# Substitutions in a minibinder against a muconolactone isomerase domain-containing protein

The target was a muconolactone isomerase domain-containing protein from Actinomycetes.

Target sequence: MRMMLRLQVPAEAGSQAMRAGRIGPLMQDLMKRVQPEAAYFHEQNGMRGASIVFDLESPALMPAIAEPLYQELGATVEFLPVMNMEDMQQALAEVQPDS

Starting binder sequence: SDPEQAAADADQAFTAVFLVLWEFSERDLEMPESVIAIKMEDGGPTVSVNNPRALAELVAHLKRHLEENPDLPPVERKALERTYRDLKAEAEAN

Backbone model:
Amino acid sequence: MRMMLRLQVPAEAGSQAMRAGRIGPLMQDLMKRVQPEAAYFHEQNGMRGASIVFDLESPALMPAIAEPLYQELGATVEFLPVMNMEDMQQALAEVQPDS
Amino acid sequence: SDPEQAAADADQAFTAVFLVLWEFSERDLEMPESVIAIKMEDGGPTVSVNNPRALAELVAHLKRHLEENPDLPPVERKALERTYRDLKAEAEAN
Repeated sequence: MRMMLRLQVPAEAGSQAMRAGRIGPLMQDLMKRVQPEAAYFHEQNGMRGASIVFDLESPALMPAIAEPLYQELGATVEFLPVMNMEDMQQALAEVQPDS
Repeated sequence: SDPEQAAADADQAFTAVFLVLWEFSERDLEMPESVIAIKMEDGGPTVSVNNPRALAELVAHLKRHLEENPDLPPVERKALERTYRDLKAEAEAN
């Protein structure tokens, strides 16, 4: 299932993780686990964050993905089902009437 | 062995680019409405920026990062140099 992981990081915790050199290993582990197709960088409510799009094979994988982000970054983490253009085209085809 | 190394190199390249973008977004964005994206494509990670000012600033940031970090692992340096060349060319094309 195509999923978007949305994370937001408090500024102090994010800066501390960067200075401590924790971001690199944390992101390597995340990339290996989810193998994203895309990522987007944003700021919301004074917090920096990223939205990471990947294929979630099972909801049972969600705690293992989220827990390091909670512990190492103090992040808020959300998972949202999403569609790309191909998914949307497929959805629209399903609502086509018979000729 | 080559397929395993290629996958590891792709992950390392994506991570290196992602971290430079993270640092850029943290330090010097004057345009919070700017969107910076990274996508994994056939040739490796590809970066896009929707704001010409943010694009120019990111190009300068990438150049500075490459100059300040002479000891980058080869996979990471290659990915960052390609990102720099591609974005610089985009900035010059208007």

All structures and outcomes were computational predictions, and nothing was measured in a laboratory.

## The first helix and the adjoining strand

Step 1 introduced E26D+I38E into the starting design, the initial parent, and predicted binding was far weaker. In the parent, binder E26 on the first helix lay against target R48, while binder I38 on the first strand met target A39 through both backbone hydrogen bonding and packing. The variant could not be placed reliably on the target, and this step did not separate the two substitutions.

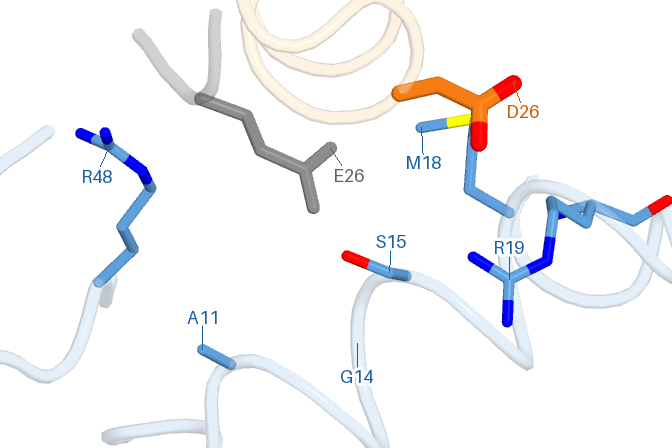
E26D overlaid on the parent's pose near target M18, R19 and R48, with the old side chain gray, the new one orange and target residues blue. In every panel, a dashed line is a polar contact in that particular model; the text follows the consensus of the predictions, so the two can differ.

In step 2, I36W was predicted to diminish binding sharply. Binder I36, on the strand, had paired its backbone with target F41 and rested against that residue. With tryptophan, no dependable complex emerged. The large indole ring may not have fitted where the two backbones needed to approach closely.

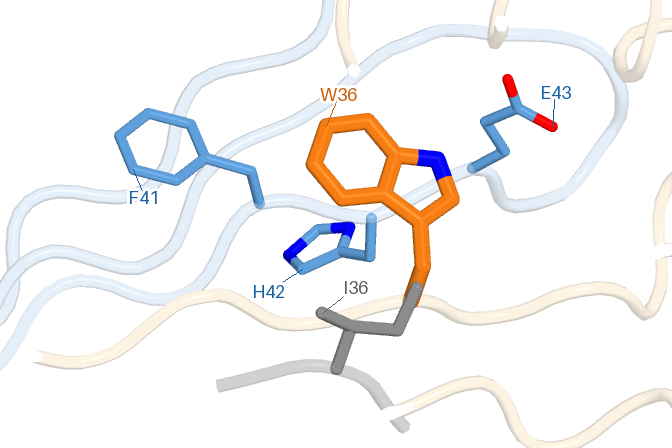
I36W beside target F41, H42 and E43.

Step 3, F18M, was disfavored by the calculation. From the helix, binder F18 had reached target M27, A39, F41 and A50. Methionine kept target M27 and F41 and added M31, but lost both alanines. New contacts elsewhere, binder E26 with target M18 and binder K39 with target Y40, did not compensate. A flexible chain probably filled this hydrophobic patch less completely than the phenyl ring.

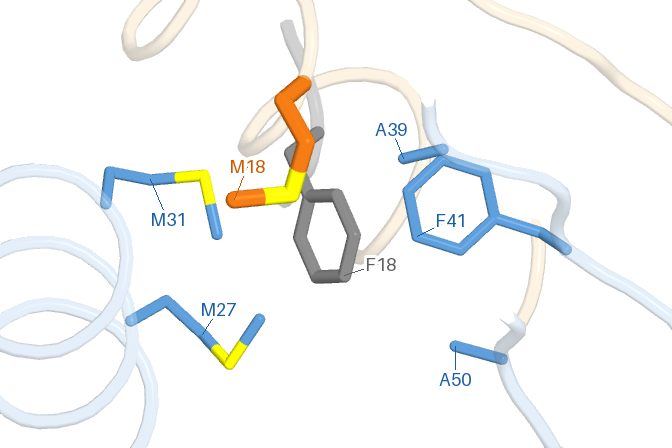
F18M among target M27, M31, A39, F41 and A50.

Step 4 combined T15K+I38M, and predicted binding was weaker. Binder T15 on the helix had sat against target M27 and Q28, whereas lysine only grazed Q28. Methionine at binder position 38 preserved the backbone pairing with target A39 but moved its packing to target F41, and binder E26 again picked up target M18. Either the thinner helix contact or the altered strand packing could have been responsible.

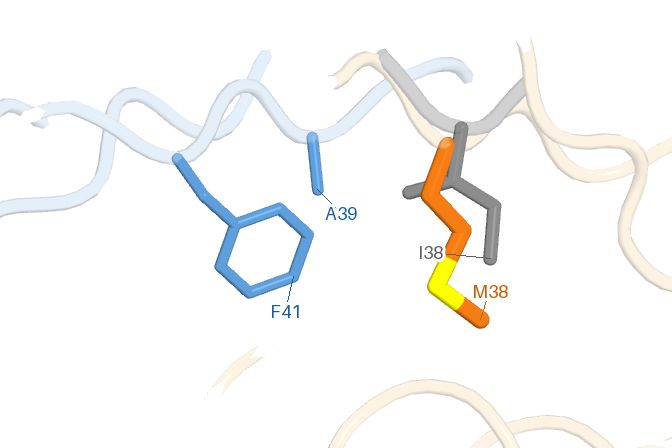
I38M next to target A39 and F41.

With Q12D in step 5, predicted binding was far weaker. Binder Q12, on the helix, had no persistent contact with the target, yet the variant had no reliable binding mode. The contacts did not explain this result. Aspartate's low helix propensity, or added negative charge beside binder D11, may have contributed.

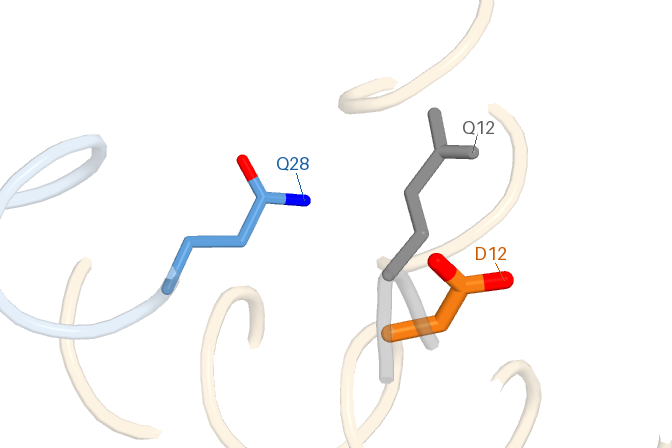
Q12D with target Q28.

Step 6 tested I38E alone, which the calculation strongly disfavored. The parent's pairing and packing with target A39 gave way to an uncertain placement, plausibly because a carboxylate is costly to bury against a nonpolar surface. This substitution was enough to produce a loss like that of step 1, leaving the effect of E26D unknown.

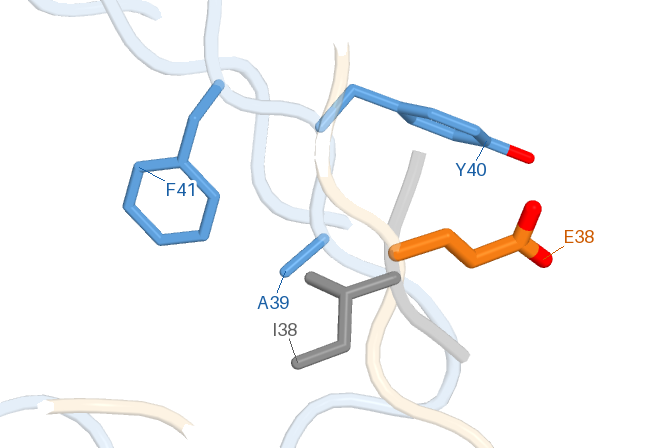
I38E alongside target A39, Y40 and F41.

## The helix face and the approach to the strand

In step 7, F18Q+I38R was predicted to diminish binding greatly. Binder F18 and I38 had both packed against target A39, with F18 also covering target M27, F41 and A50. No trustworthy arrangement was found once they became polar and charged, respectively. Loss of hydrophobic packing was a likely cause, though the share of each substitution was unresolved.

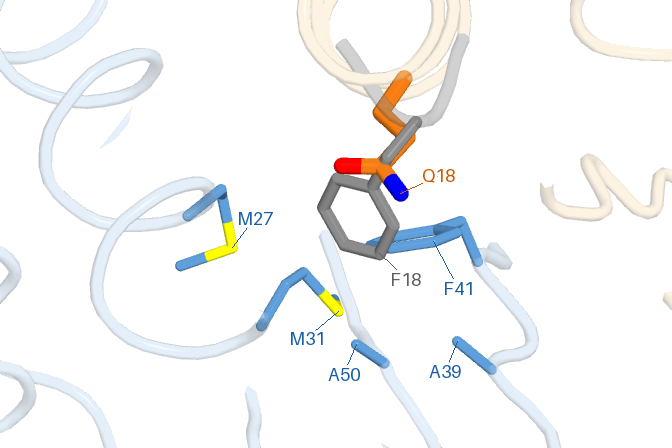
F18Q with target M27, M31, A39, F41 and A50.

F18I, in step 8, made predicted binding far weaker. Isoleucine preserved the hydrophobic character of this helix position, but the binder no longer docked convincingly. Its short, beta-branched side chain probably could not span target M27, A39, F41 and A50 as the ring had, suggesting that shape mattered as well as hydrophobicity.

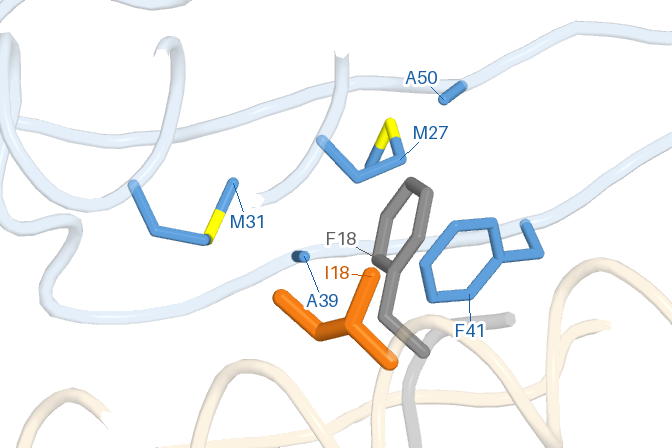
F18I facing target M27, M31, A39, F41 and A50.

Step 9 introduced D11L, which was predicted to boost binding greatly. Binder D11, early in the helix, had only brushed target M31 and K32, whereas leucine settled against target M31 and Q35. It probably extended the helix's nonpolar face over the methionine, a poor partner for a carboxylate. The D11L variant became the parent.

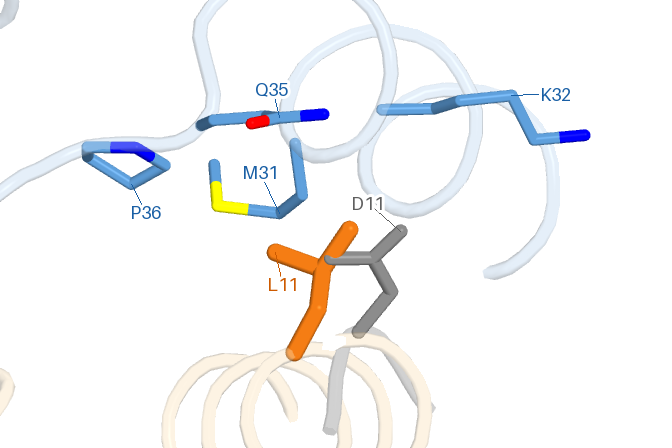
D11L near target M31, K32, Q35 and P36.

In step 10, L21M+S34A gave stronger predicted binding. Methionine at binder helix position 21 lay against target F41, as leucine had. In the loop before the strand, binder S34 had scarcely reached target F41, while A34 hydrogen-bonded through its backbone to target R48. Binder F14 gained target A39, binder I38 lost its packing there, and binder S25 lost its backbone bond to target R48. These shifts suggested a small resettling of the interface that could not be credited to either substitution alone. Both were carried forward.

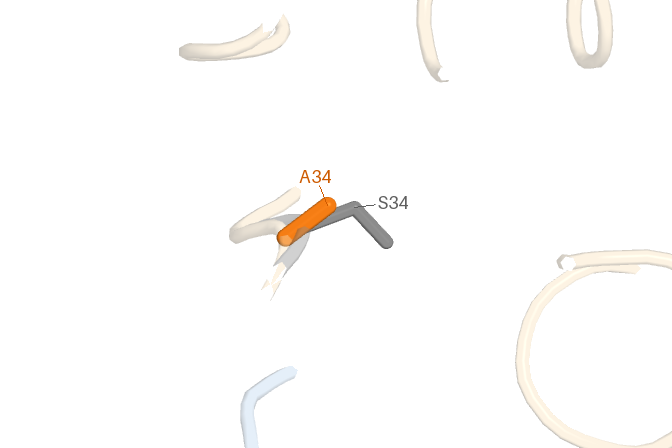
S34A, with no target residue near enough to be drawn.

Step 11, F18Y, was strongly disfavored by the calculation. In the current parent, binder F18 touched target M27, M31, A39, F41 and I52, and tyrosine retained all but I52. Since the only chemical addition was a hydroxyl, the pocket seemed to lack either room or a hydrogen-bonding partner for it.

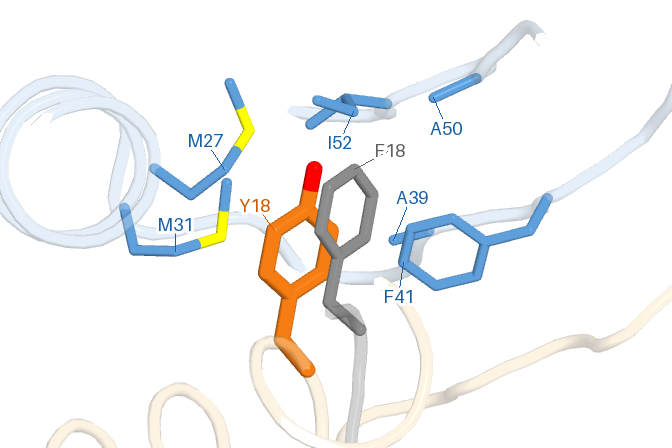
F18Y among target M27, M31, A39, F41, A50 and I52.

With F18L in step 12, predicted binding was weaker. Leucine held target M27, M31 and F41 but did not reach A39 or I52, and binder I36 stopped packing against target F41. Binder W22 gained target L73 and binder S25 regained its backbone bond to target R48, without offsetting the loss. Like methionine, leucine appeared to be only a partial replacement for the ring.

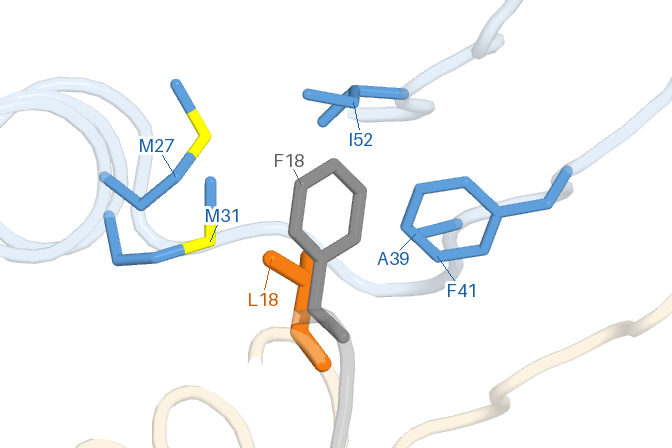
F18L with target M27, M31, A39, F41 and I52.

## The loop and the end of the helix

Step 13, E33Q, left predicted binding essentially unchanged, and the parent was retained. Binder E33 in the loop had made only glancing contact with target E43 and R48, and glutamine made no lasting contact. A salt bridge appeared between binder E26 and target R48 with no net benefit. The charge at this peripheral loop position seemed to matter little.

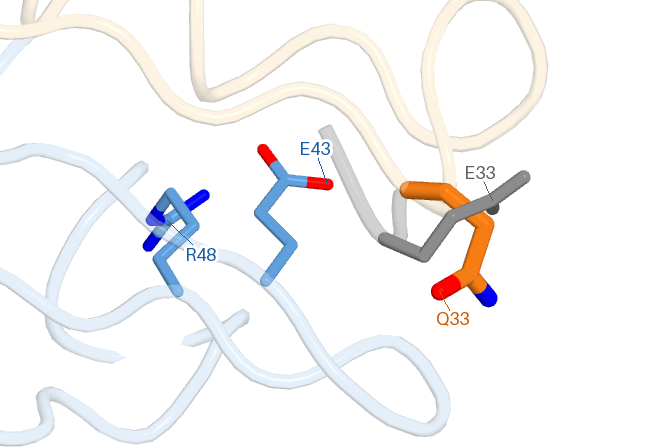
E33Q near target E43 and R48.

In step 14, D28L was favored by the calculation. Binder D28, late in the helix, had not engaged the target consistently, but leucine packed against target F41 and H42. Binder W22 also gained packing with target R48 and L73, and a backbone hydrogen bond to R48. A nonpolar side chain probably let this end of the helix sit closer to the target. This variant became the parent.

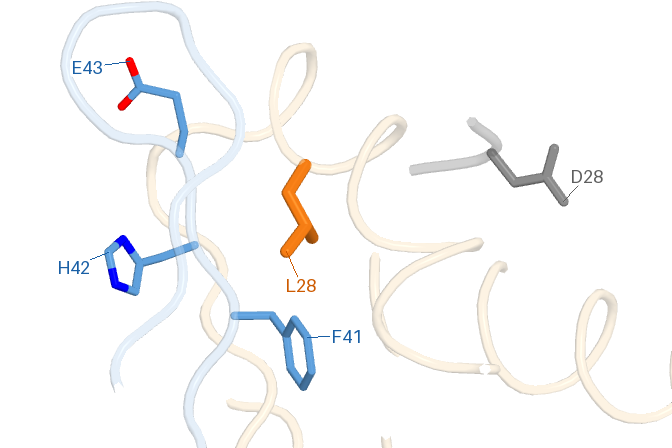
D28L beside target F41, H42 and E43, with the previous binder overlaid on the new pose.

Step 15 changed the same position with L28H, and predicted binding was weaker. Histidine did not maintain leucine's contacts with target F41 and H42. Binder W22 lost its packing and backbone bond with target R48, and binder S25 came away from target F41. Together with the aspartate result, this suggested that the site preferred an aliphatic side chain to a polar one.

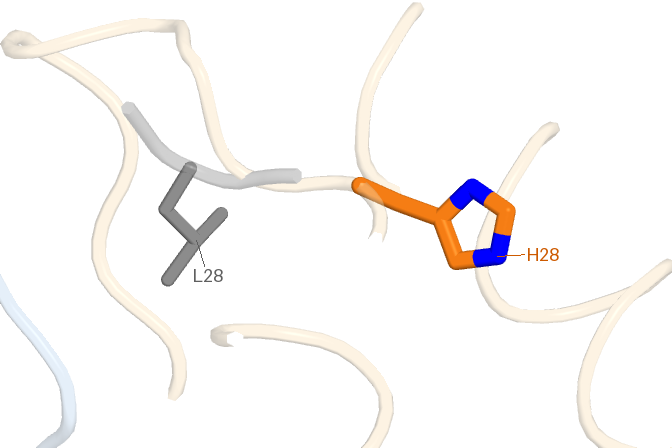
L28H with the previous binder overlaid on the new pose and no target residue within drawing distance.

## Helix and strand positions around target F41

Step 16, M21L+I38L, made no appreciable difference to predicted binding and was not carried forward. Both leucines kept the packing against target F41, and binder position 38 stayed paired with target A39. Nearby contacts were traded: binder W22 exchanged target L73 for A50, for example, and binder S25 packed against target R48 instead of hydrogen-bonding to it. Both positions appeared to tolerate a similar hydrophobic residue, although opposing effects could have cancelled.

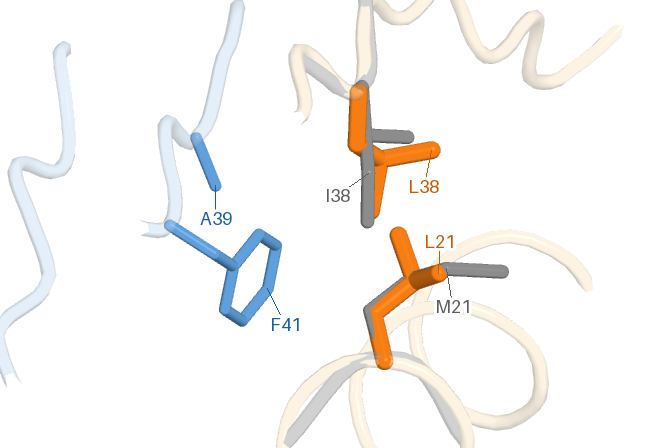
M21L+I38L next to target A39 and F41.

In step 17, S25W+L29N was predicted to diminish binding. Binder S25 had touched target F41 and hydrogen-bonded to R48. Tryptophan spread over target F41, R48 and G49 and bonded to the backbone of H42 and G49. A helical turn away, however, asparagine gave up the packing of binder L29 against target E43 and M47 and only skimmed R48. Binder W22 also lost target R48, and binder L28 lost target H42. Tryptophan may have displaced its neighbors, or the removal of leucine may have outweighed the new contacts.

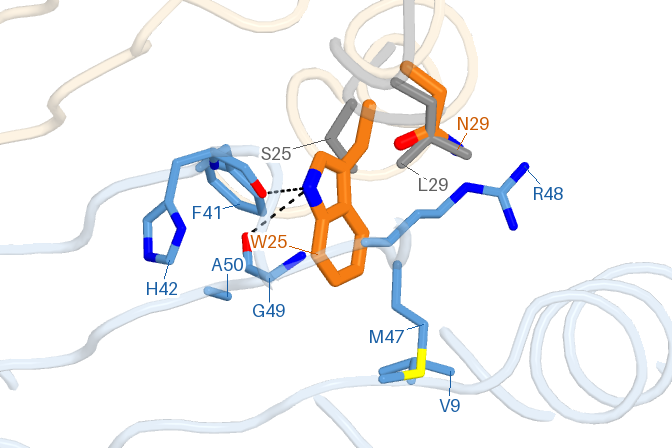
S25W+L29N with target F41, H42, M47, R48 and G49.

I38K, in step 18, made predicted binding far weaker. Lysine kept the backbone pairing with target A39 but lost the packing that binder I38 made against target F41 in this parent. Binder W22, S25 and P32 also lost contact with target L73, F41 and E43, respectively. As with glutamate, the likely problem was a charge in a nonpolar site, which backbone pairing alone could not overcome.

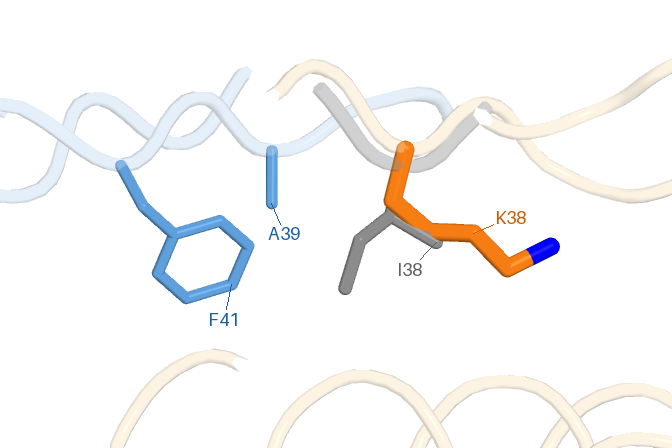
I38K beside target A39 and F41.

Step 19 combined I38L+M40L on the strand, and predicted binding stayed about the same, so the parent was kept. Binder L38 reproduced isoleucine's contacts with target A39 and F41. Binder L40 retained the backbone bond to target E37 but not methionine's packing against it. Among other shifts, binder K39 gained target Y40, while binder L11 and F14 lost target Q35 and A39, respectively. Side-chain packing at position 40 therefore seemed dispensable in this combination.

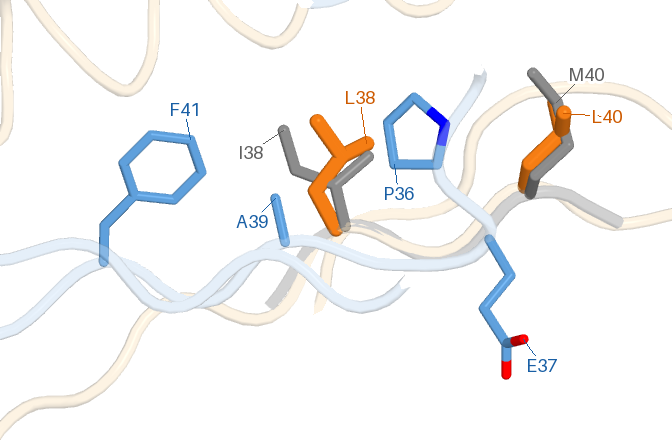
I38L+M40L along target P36, E37, A39 and F41.

## The whole interface

The best design overall was the parent established in step 14, carrying D11L+L21M+D28L+S34A. Its predicted binding was far stronger than that of the starting design, and its interface was modelled with confidence.

Final binder sequence: SDPEQAAADALQAFTAVFLVMWEFSERLLEMPEAVIAIKMEDGGPTVSVNNPRALAELVAHLKRHLEENPDLPPVERKALERTYRDLKAEAEAN

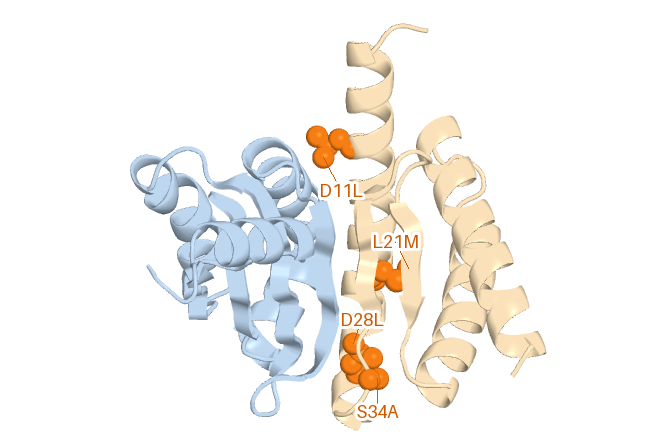
The final complex, with the target pale blue, the binder pale orange and the side chains that differ from the start as orange spheres.

The predictions favored a binder that laid a hydrophobic helix face on the target and paired a strand with the target's own. On the helix, binder position 18 was best served by phenylalanine, reaching target M27, M31, A39, F41 and I52. Leucine was favored over aspartate at both ends of that face, at binder position 11 against target M31 and Q35 and at position 28 against target F41 and H42. Binder F14, L19 and W22 added nonpolar contacts but were never varied. Binder M21 and A34 were favored as a pair, and T15, S25 and L29 were replaced only in disfavored pairs, so their individual roles remained uncertain.

On the strand, binder positions 36, 38 and 40 made backbone hydrogen bonds with target F41, A39 and E37. The calculation preferred isoleucine to tryptophan at 36 and an aliphatic residue at 38, where leucine appeared acceptable in place of isoleucine, as it did for methionine at 40. The predictions argued against charge of either sign at binder position 38, smaller or more polar replacements at 18, polar residues at 28 and, for reasons the contacts did not reveal, aspartate at 12.